Tuning an antibody against a Herbaspirillum Lrp/AsnC protein

The target is an Lrp/AsnC ligand binding domain-containing protein from Herbaspirillum.

Target sequence: MTGLCNKIFRTKPISAAAKICHSGLWKTHAEIKRCLLTFVTMPEIIDANRITGEDCFLVRLLVEEMAQLEAAIDTLAKFGPVTTSVILASYPSKAIVART

Starting antibody Fv, numbered sequentially along each chain: VH: QVQLVQSGGEVKKPGASVKVSCKASGYGFSRHAFSWVRQAPGQGLEWMGWIVALFDLDNYEQKFQGRVTMTTDTSTGTAYMELRSLTSDDTAVYYCARHDVKEIGSWIGLWMAVWGQGTTVTVSS VL: DIQLTQSPDSLAVSLGERATINCKSSQSLFSSMDQRNYLAWYQQKPGQPPKLLIYWASTRESGVPDRFSGSGSGTDFTLTISSLQAEDVAVYYCQQNYDLDITFGGGTKVDIK

Computed backbone of the complex, before any changes:
């Protein structure tokens, strides 16, 4: 049995983080909700966070190929400048513990 | 292909509540917005709000804020609208409608492409 | 809050003639970001739920006959039925979702003269 065949047929998903900053345009509740509605329709987006500083969205993407990542970034770029980071490694998260 | 089937008509007394269900057939329930729209006899259309299960998104019309609760049950593909403290002014046909995504890569408009058959709610003493 | 005013409230048109319905918005519905107008038109026949005809001001929904067309931009919009048919007797509503707080126009009843 060769490990080469297994590598060919099974690739790890590509995980990335994208920061989308919409300078001055997140001023209305409607613009924020419209952006979130667009994220709802993009299956490669697995979560979304609104962050302080420059008033940006931070989204995590999970895709099978780099071409899918490029297409997702092109869609996100319609909202504003996009900064993308491919995630090289992820370390286990701590469990969220409810206080009793 | 997608169908929205609403619960049956109801007669209510003033001060009661009504909860109308809207069962969606097909896939993608959690990724679509659902609006509730009512129409009093002989009147125009009045939008009440929309809800999306994914990301827990909603938007209520100010007139109904505090009196209406919209919820979803993703396991059954069912949207719900509950209207409390009913008066005779709430007598209407209540519609659910699913919004369709019309173009990927553009701002999403909320276009009510699929409508339920309507649920008649009559409020009388 | 964006208000939509339809005119006329009702009209009667002979079969095969043109019907024209106007919708005026209290604010511009044009988004310079995507170059779109956030206006739709619905048809409601007696005893039936509304049916989407036109979205983005001028795009026909699938299955809607070519005689229905939408036009306009900004604050002034028009639905035209180029050759009225018997099955077009209905109430027509405009609808906006520019700010996601959806509103409808008051409706225009179209009858055969």
């Amino acid at each position: 049995m060769t490990g080469l065949c297994n590598k060919i047929f099974r690739t790890k998903p590509i995980s990335a983080a994208a920061k989308i900053c919409h300078s001055g345009l997140w001023k209305t509740h409607a613009e924020i909700k419209r952006c979130l509605l667009t994220f709802v329709t993009m299956p490669e987006i697995i979560d979304a966070n609104r962050i302080t500083g420059e008033d940006c969205f931070l989204v995590r993407l999970l895709v099978e190929e780099m071409a899918q990542l490029e297409a997702a970034i092109d869609t996100l770029a319609k909202f504003g400048p996009v900064t993308t980071s491919v995630i090289l490694a992820s370390y286990p998260s701590k469990a969220i513990v409810a206080r009793t | 292909q997608v169908q929205l089937v609403q619960s049956g008509g109801e007669v209510k007394k003033p001060g009661a509540s009504v909860k109308v269900s809207c069962k969606a057939s097909g896939y993608g329930f959690s990724r679509h917005a659902f609006s509730w729209v009512r129409q009093a006899p002989g009147q125009g259309l009045e939008w009440m709000g929309w809800i999306v299960a994914l990301f827990d998104l909603d938007n209520y019309e100010q007139k109904f804020q505090g009196r209406v609760t919209m919820t979803t049950d993703t396991s059954t593909g069912t949207a719900y609208m509950e209207l409390r403290s009913l008066t005779s002014d709430d007598t209407a046909v209540y519609y659910c409608a699913r919004h369709d995504v019309k173009e990927i890569g553009s701002w999403i408009g909320l276009w009510m492409a699929v409508w339920g058959q309507g649920t008649t709610v009559t409020v009388s003493s | 809050d964006i208000q939509l005013t339809q005119s006329p409230d009702s009209l009667a048109v002979s079969l095969g003639e043109r019907a024209t319905i106007n919708c005026k918005s209290s604010q511009s519905l044009f988004s310079s970001m995507d170059q779109r107008n956030y206006l739709a038109w619905y048809q409601q026949k007696p005893g039936q739920p509304p049916k989407l005809l036109i979205y983005w001001a001028s795009t026909r929904e699938s299955g809607v006959p070519d005689r229905f067309s939408g036009s306009g931009s900004g604050t002034d919009f028009t639905l035209t039925i180029s050759s009225l048919q018997a099955e077009d007797v209905a109430v027509y509503y405009c609808q906006q979702n520019y700010d996601l707080d959806i509103t409808f126009g008051g409706g225009t009843k179209v009858d055969i003269k």

All structures and binding outcomes below are computed predictions, and none has been measured.

The first mutant carries heavy-chain W107Y in CDR-H3, and its predicted effect relative to the starting design is neutral. Tyrosine lies against target R34 and F79 just as tryptophan does, so the smaller aromatic side chain seems sufficient. The starting design remains the baseline, the best design so far.

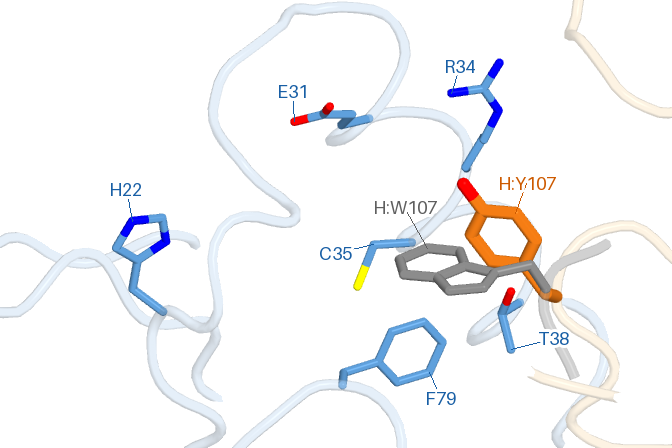
Heavy-chain W107Y, with the old side chain in gray, the new one in orange and target residues, including R34 and F79, in blue. Each close-up shows one of several predicted models, with close polar atoms joined by dashes; the discussion ignores those that don't recur across predictions.

Heavy-chain L54F, in CDR-H2, has a positive predicted effect. Leucine touches only target V40, whereas phenylalanine also reaches I46, probably covering this hydrophobic patch more fully. Elsewhere, heavy-chain F55 and I104 pick up target L36 and M42 respectively, and the heavy-chain G105 backbone hydrogen-bonds to target T41, although light-chain Y38 eases away from target R34. L54F joins the baseline.

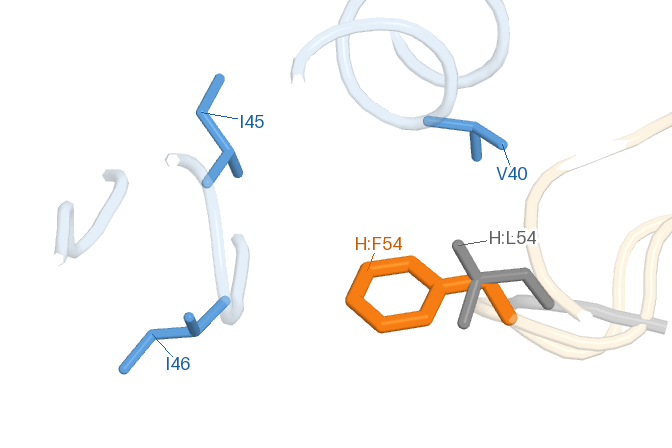
Heavy-chain L54F beside target V40, I45 and I46.

When heavy-chain W107Y is repeated on this baseline, the predicted effect is again neutral. Either ring contacts target R34 and F79, and the substitution is not kept.

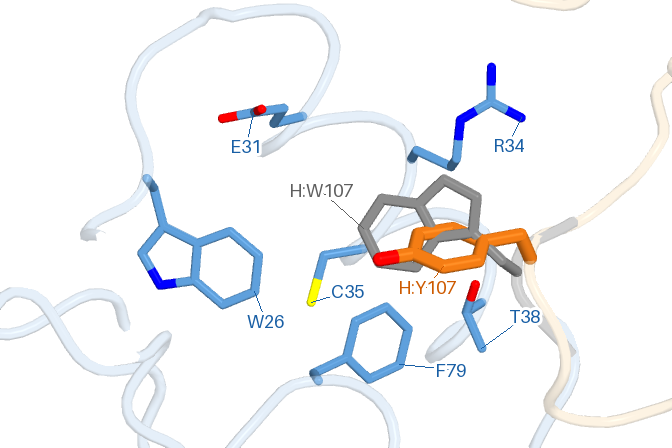
Heavy-chain W107Y near target W26, R34 and F79.

For heavy-chain A53S, in CDR-H2, the predicted effect is negligible. Neither residue makes a lasting contact with the target, so the added hydroxyl has no evident partner there. A few contacts shift elsewhere, and alanine stays.

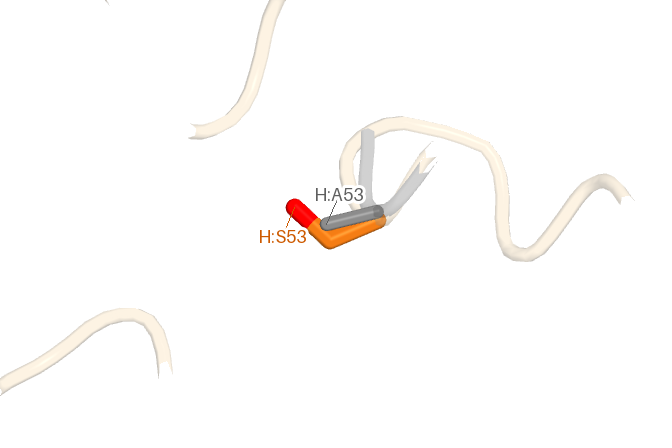
Heavy-chain A53S, with no target residue near enough to draw.

Combining heavy-chain F54N with S106N, I108L and G109Y in CDR-H3 gives a strongly negative predicted effect. The small, polar N54 leaves target V40 and I46. Heavy-chain N106 loses a backbone hydrogen bond to target T38, while L108 loses one to target R34 along with its packing against L37 and T41. Heavy-chain Y109 does reach target T41. Lost hydrophobic cover and a reshaped loop are plausible causes, but they cannot be separated.

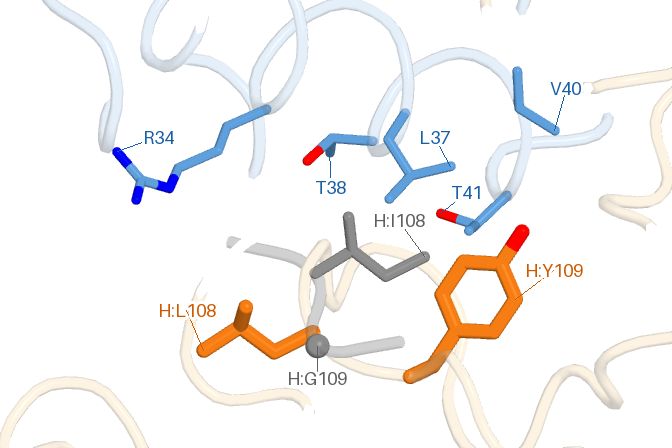
Heavy-chain I108L and G109Y with target R34, L37, T38 and T41.

Heavy-chain W107F is predicted to be neutral. Phenylalanine keeps the contact with target R34 and gives up F79, which suggests that F79 contributes little. The baseline is unchanged.

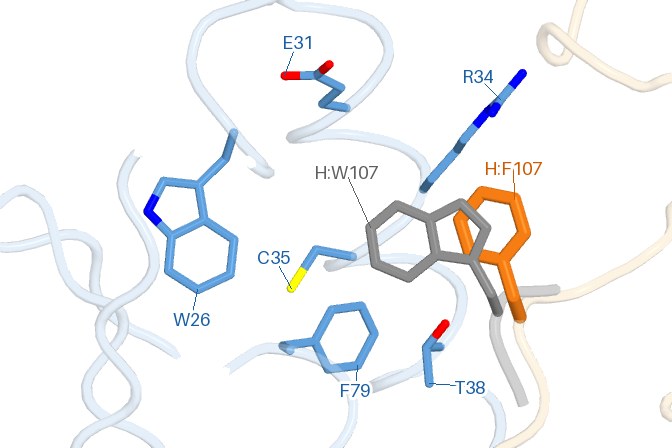
Heavy-chain W107F near target R34, T38 and F79.

The next mutant spans the three heavy-chain CDRs with R31H, W50Y, F55E and V101S. Its predicted effect is strongly negative, and the complex cannot be modelled reliably, so only the old contacts offer clues. In the baseline, heavy-chain R31 hydrogen-bonds to the target backbone at V40, M42 and I45, and heavy-chain F55 nestles among target L36, F39, V40, D47 and A48. Histidine lacks arginine's reach, and glutamate would bring negative charge to a largely nonpolar site beside an aspartate. Heavy-chain W50 and V101, which cover target L37 and T41, also become smaller.

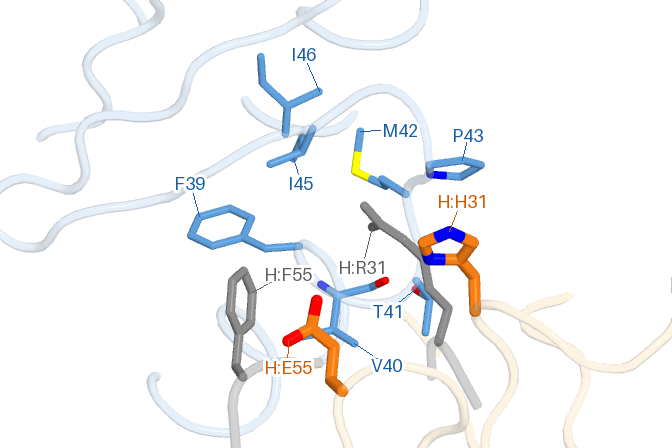
Heavy-chain R31H and F55E with target F39, V40, M42 and I45.

Heavy-chain F54Y together with light-chain Y38W in CDR-L1 and Y98F and D99L in CDR-L3 has a negative predicted effect. Heavy-chain Y54 keeps target V40 but trades packing against I46 for a hydrogen bond to its backbone. Light-chain W38 leans on target R34, light-chain F98 retains its backbone hydrogen bond to that arginine, and light-chain L99 only grazes the target. Heavy-chain F55 and I104 lose target L36 and M42, and the lost packing may outweigh the gains.

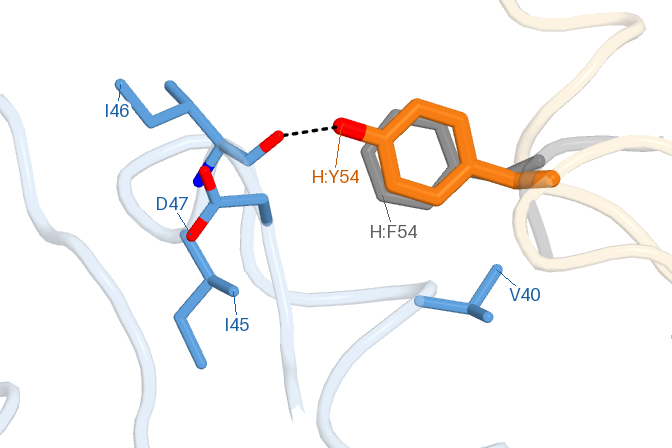
Heavy-chain F54Y beside target V40, I46 and D47.

With heavy-chain R31I, G105A and I108F and light-chain D99E, the predicted effect is strongly negative. Heavy-chain I31 still touches target V40, but its hydrocarbon side chain cannot donate arginine's hydrogen bonds. Heavy-chain A105 and F108 lose their backbone hydrogen bonds to target T41 and R34 respectively, while light-chain E99 stays peripheral. The combined loss of polar anchors is a likely explanation.

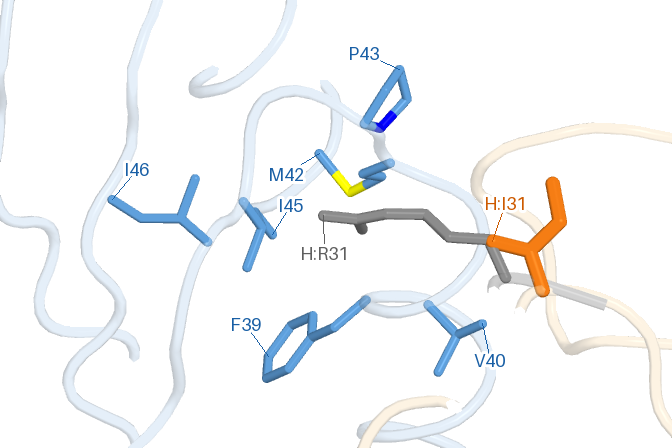
Heavy-chain R31I with target V40, M42, P43 and I45.

Heavy-chain A33P in CDR-H1, V101I and W107Y in CDR-H3, and light-chain I102R in CDR-L3 together have a positive predicted effect. Heavy-chain I101 presents a larger branched side chain to target T41, which heavy-chain L110 now also touches. Heavy-chain Y107 keeps target R34 and exchanges F79 for L37. Heavy-chain P33 merely brushes target L37, and light-chain R102 makes no persistent contact. A closer fit along the target helix may be responsible, but no one substitution can take the credit, and W107Y alone is neutral. All four enter the baseline.

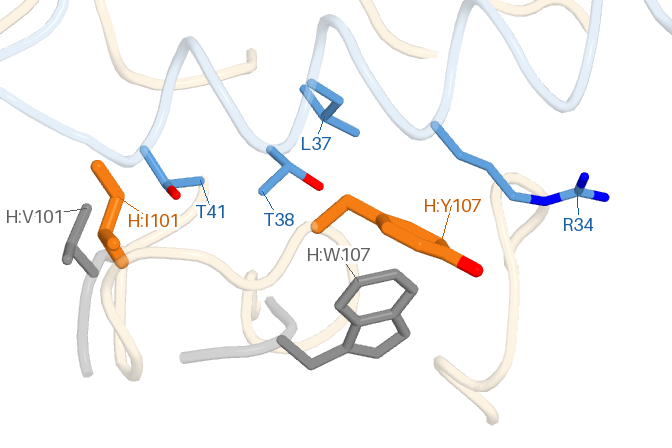
Heavy-chain W107Y and V101I with target R34, L37 and T41, the old binder superimposed on the new pose.

Against this baseline, heavy-chain I101Y, Y107F and L110N plus light-chain L100M in CDR-L3 are predicted to have a strongly negative effect. The polar heavy-chain N110 abandons target L37 and T41, and heavy-chain F107 loses target R34, though the bulkier Y101 still meets target T41. Light-chain M100 shifts from target A30 toward L37. Removing leucine's nonpolar cover from the helix may be part of the cost.

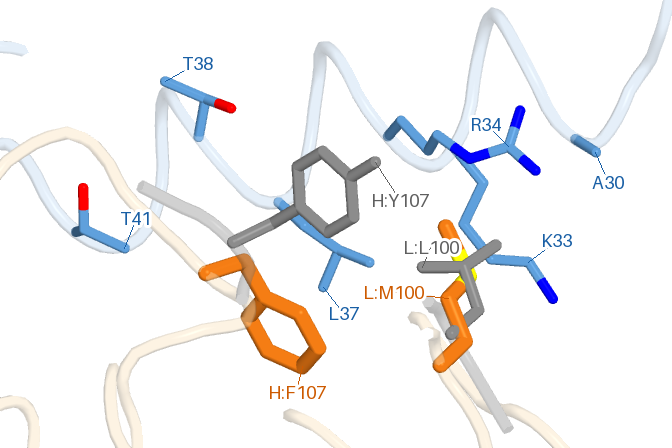
Light-chain L100M and heavy-chain Y107F with target A30, K33, R34 and L37.

The predicted effect of heavy-chain G105R is neutral. Arginine preserves the backbone hydrogen bond to target T41, lies along target M42, A71 and T75, and forms a salt bridge with target E44, while heavy-chain I104 loses target M42. The cost of ordering and desolvating a long charged side chain may cancel the new contacts. Glycine is retained.

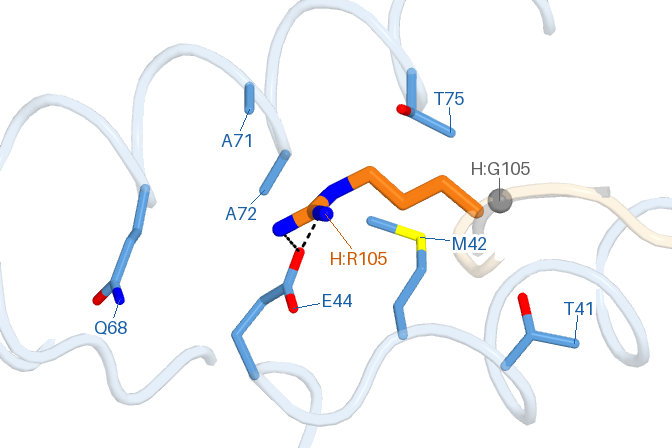
Heavy-chain G105R among target T41, M42, E44, A71 and T75.

A mutant with heavy-chain V52I and L57V in CDR-H2, I104L in CDR-H3 and light-chain L100F shows a large negative predicted effect. Heavy-chain I52 holds on to target V40, but the shorter V57 no longer reaches target L36, and heavy-chain L104 withdraws from target M42 and P43. Light-chain F100 keeps target K33 while losing A30 and R34. Every replacement is hydrophobic, which suggests that shape matters as well as nonpolar character.

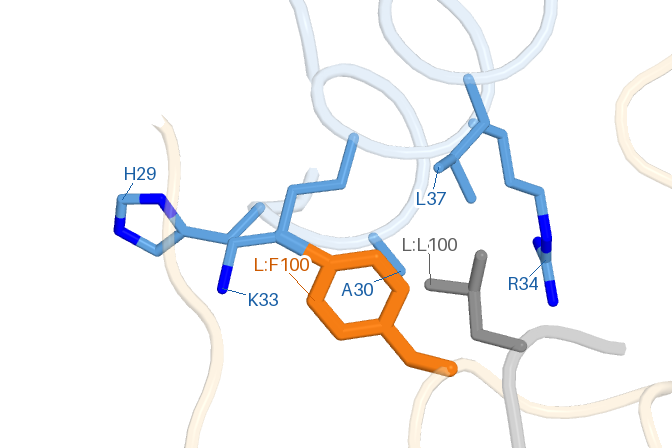
Light-chain L100F beside target A30, K33 and R34.

On its own, heavy-chain L57Y has a strongly negative predicted effect. Tyrosine adds target K33 and L37 to leucine's contact with L36, yet heavy-chain R31, F54 and F55 lose target P43, V40 and D47 respectively. The larger ring may wedge its neighbors out of position, so that a local gain disturbs the wider interface.

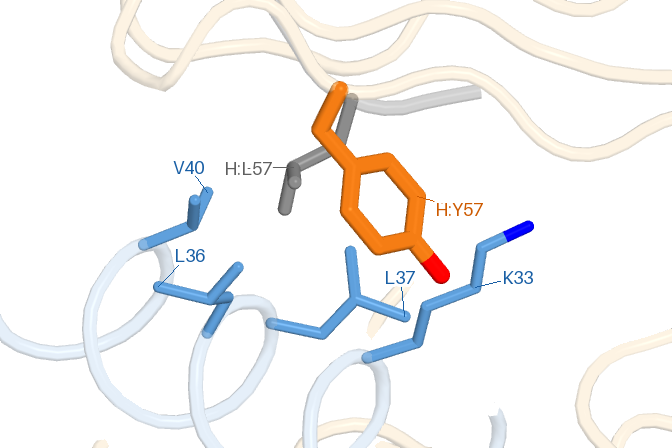
Heavy-chain L57Y with target K33, L36 and L37.

For heavy-chain L57T, Y107I and L110I with light-chain L100F, the predicted effect is strongly negative. No trustworthy binding arrangement emerges, so the new contacts are unknown. The original residues all rest on the target helix between A30 and T41, and three beta-branched side chains and a rigid ring may fit that surface poorly.

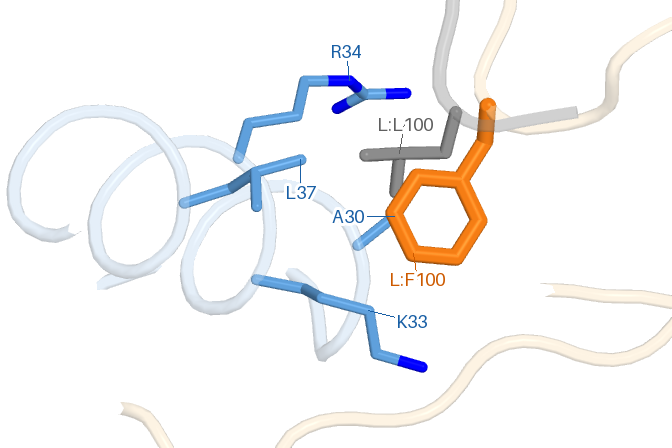
Light-chain L100F near target A30, K33 and R34, the mutant superimposed on the earlier design's pose.

Heavy-chain R31K, F54Y and F55Y with light-chain D99E produce a large negative predicted effect. Heavy-chain K31 keeps the charge but loses the hydrogen bonds to the target backbone, probably because it lacks arginine's broad guanidinium group. Heavy-chain Y54 and Y55 lose target I46 and D47 respectively, and light-chain E99 lacks the salt bridge that D99 makes with target R34 in this baseline. Substitutions that look conservative can thus remove specific interactions.

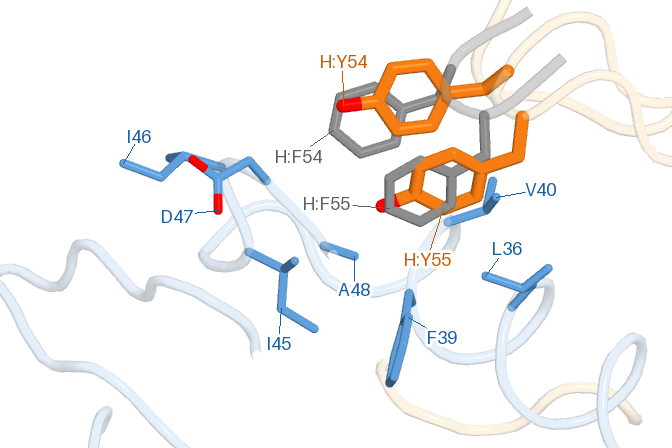
Heavy-chain F55Y and F54Y with target F39, V40, I46 and D47.

The best design overall carries heavy-chain A33P, L54F, V101I and W107Y and light-chain I102R. Relative to the start, the predicted effect is strongly positive, and the interface is modelled with moderate confidence.

Final sequence: VH: QVQLVQSGGEVKKPGASVKVSCKASGYGFSRHPFSWVRQAPGQGLEWMGWIVAFFDLDNYEQKFQGRVTMTTDTSTGTAYMELRSLTSDDTAVYYCARHDIKEIGSYIGLWMAVWGQGTTVTVSS VL: DIQLTQSPDSLAVSLGERATINCKSSQSLFSSMDQRNYLAWYQQKPGQPPKLLIYWASTRESGVPDRFSGSGSGTDFTLTISSLQAEDVAVYYCQQNYDLDRTFGGGTKVDIK

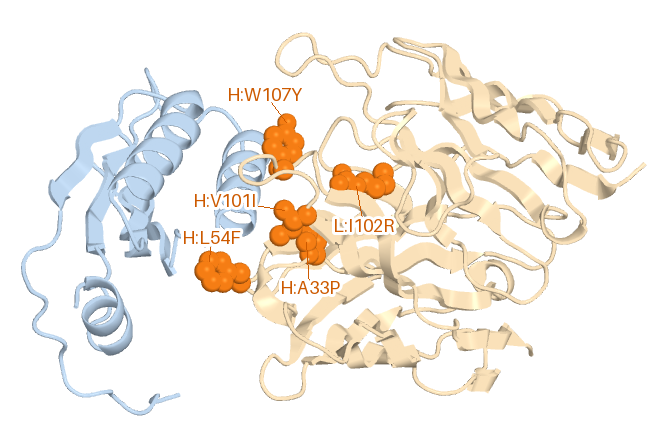
The final complex, with the target in pale blue, the binder in pale orange and the side chains that differ from the start as orange spheres.

The predictions favor a closely fitted nonpolar surface over the target helix from A30 to T41 and the strand from I46 to A48. Phenylalanine at heavy-chain 54, spanning target V40 and I46, is the only gain traced to a single substitution, and leucine is clearly preferred to tyrosine at heavy-chain 57. Combined mutants suggest, less directly, keeping phenylalanine at heavy-chain 55, isoleucine at heavy-chain 101 and 104, and leucine at heavy-chain 110 and light-chain 100. Heavy-chain 107 accepts tryptophan, tyrosine or phenylalanine.

The favored polar anchors are heavy-chain R31 against the target backbone, the backbones of heavy-chain D58 and G105 against target K33 and T41, and light-chain D99 against target R34. The predictions disfavor combinations that replace heavy-chain R31 or I108, put polar groups on the hydrophobic patches or reshape the contacting leucines, and they do not reward extra contacts that come at the expense of the existing fit.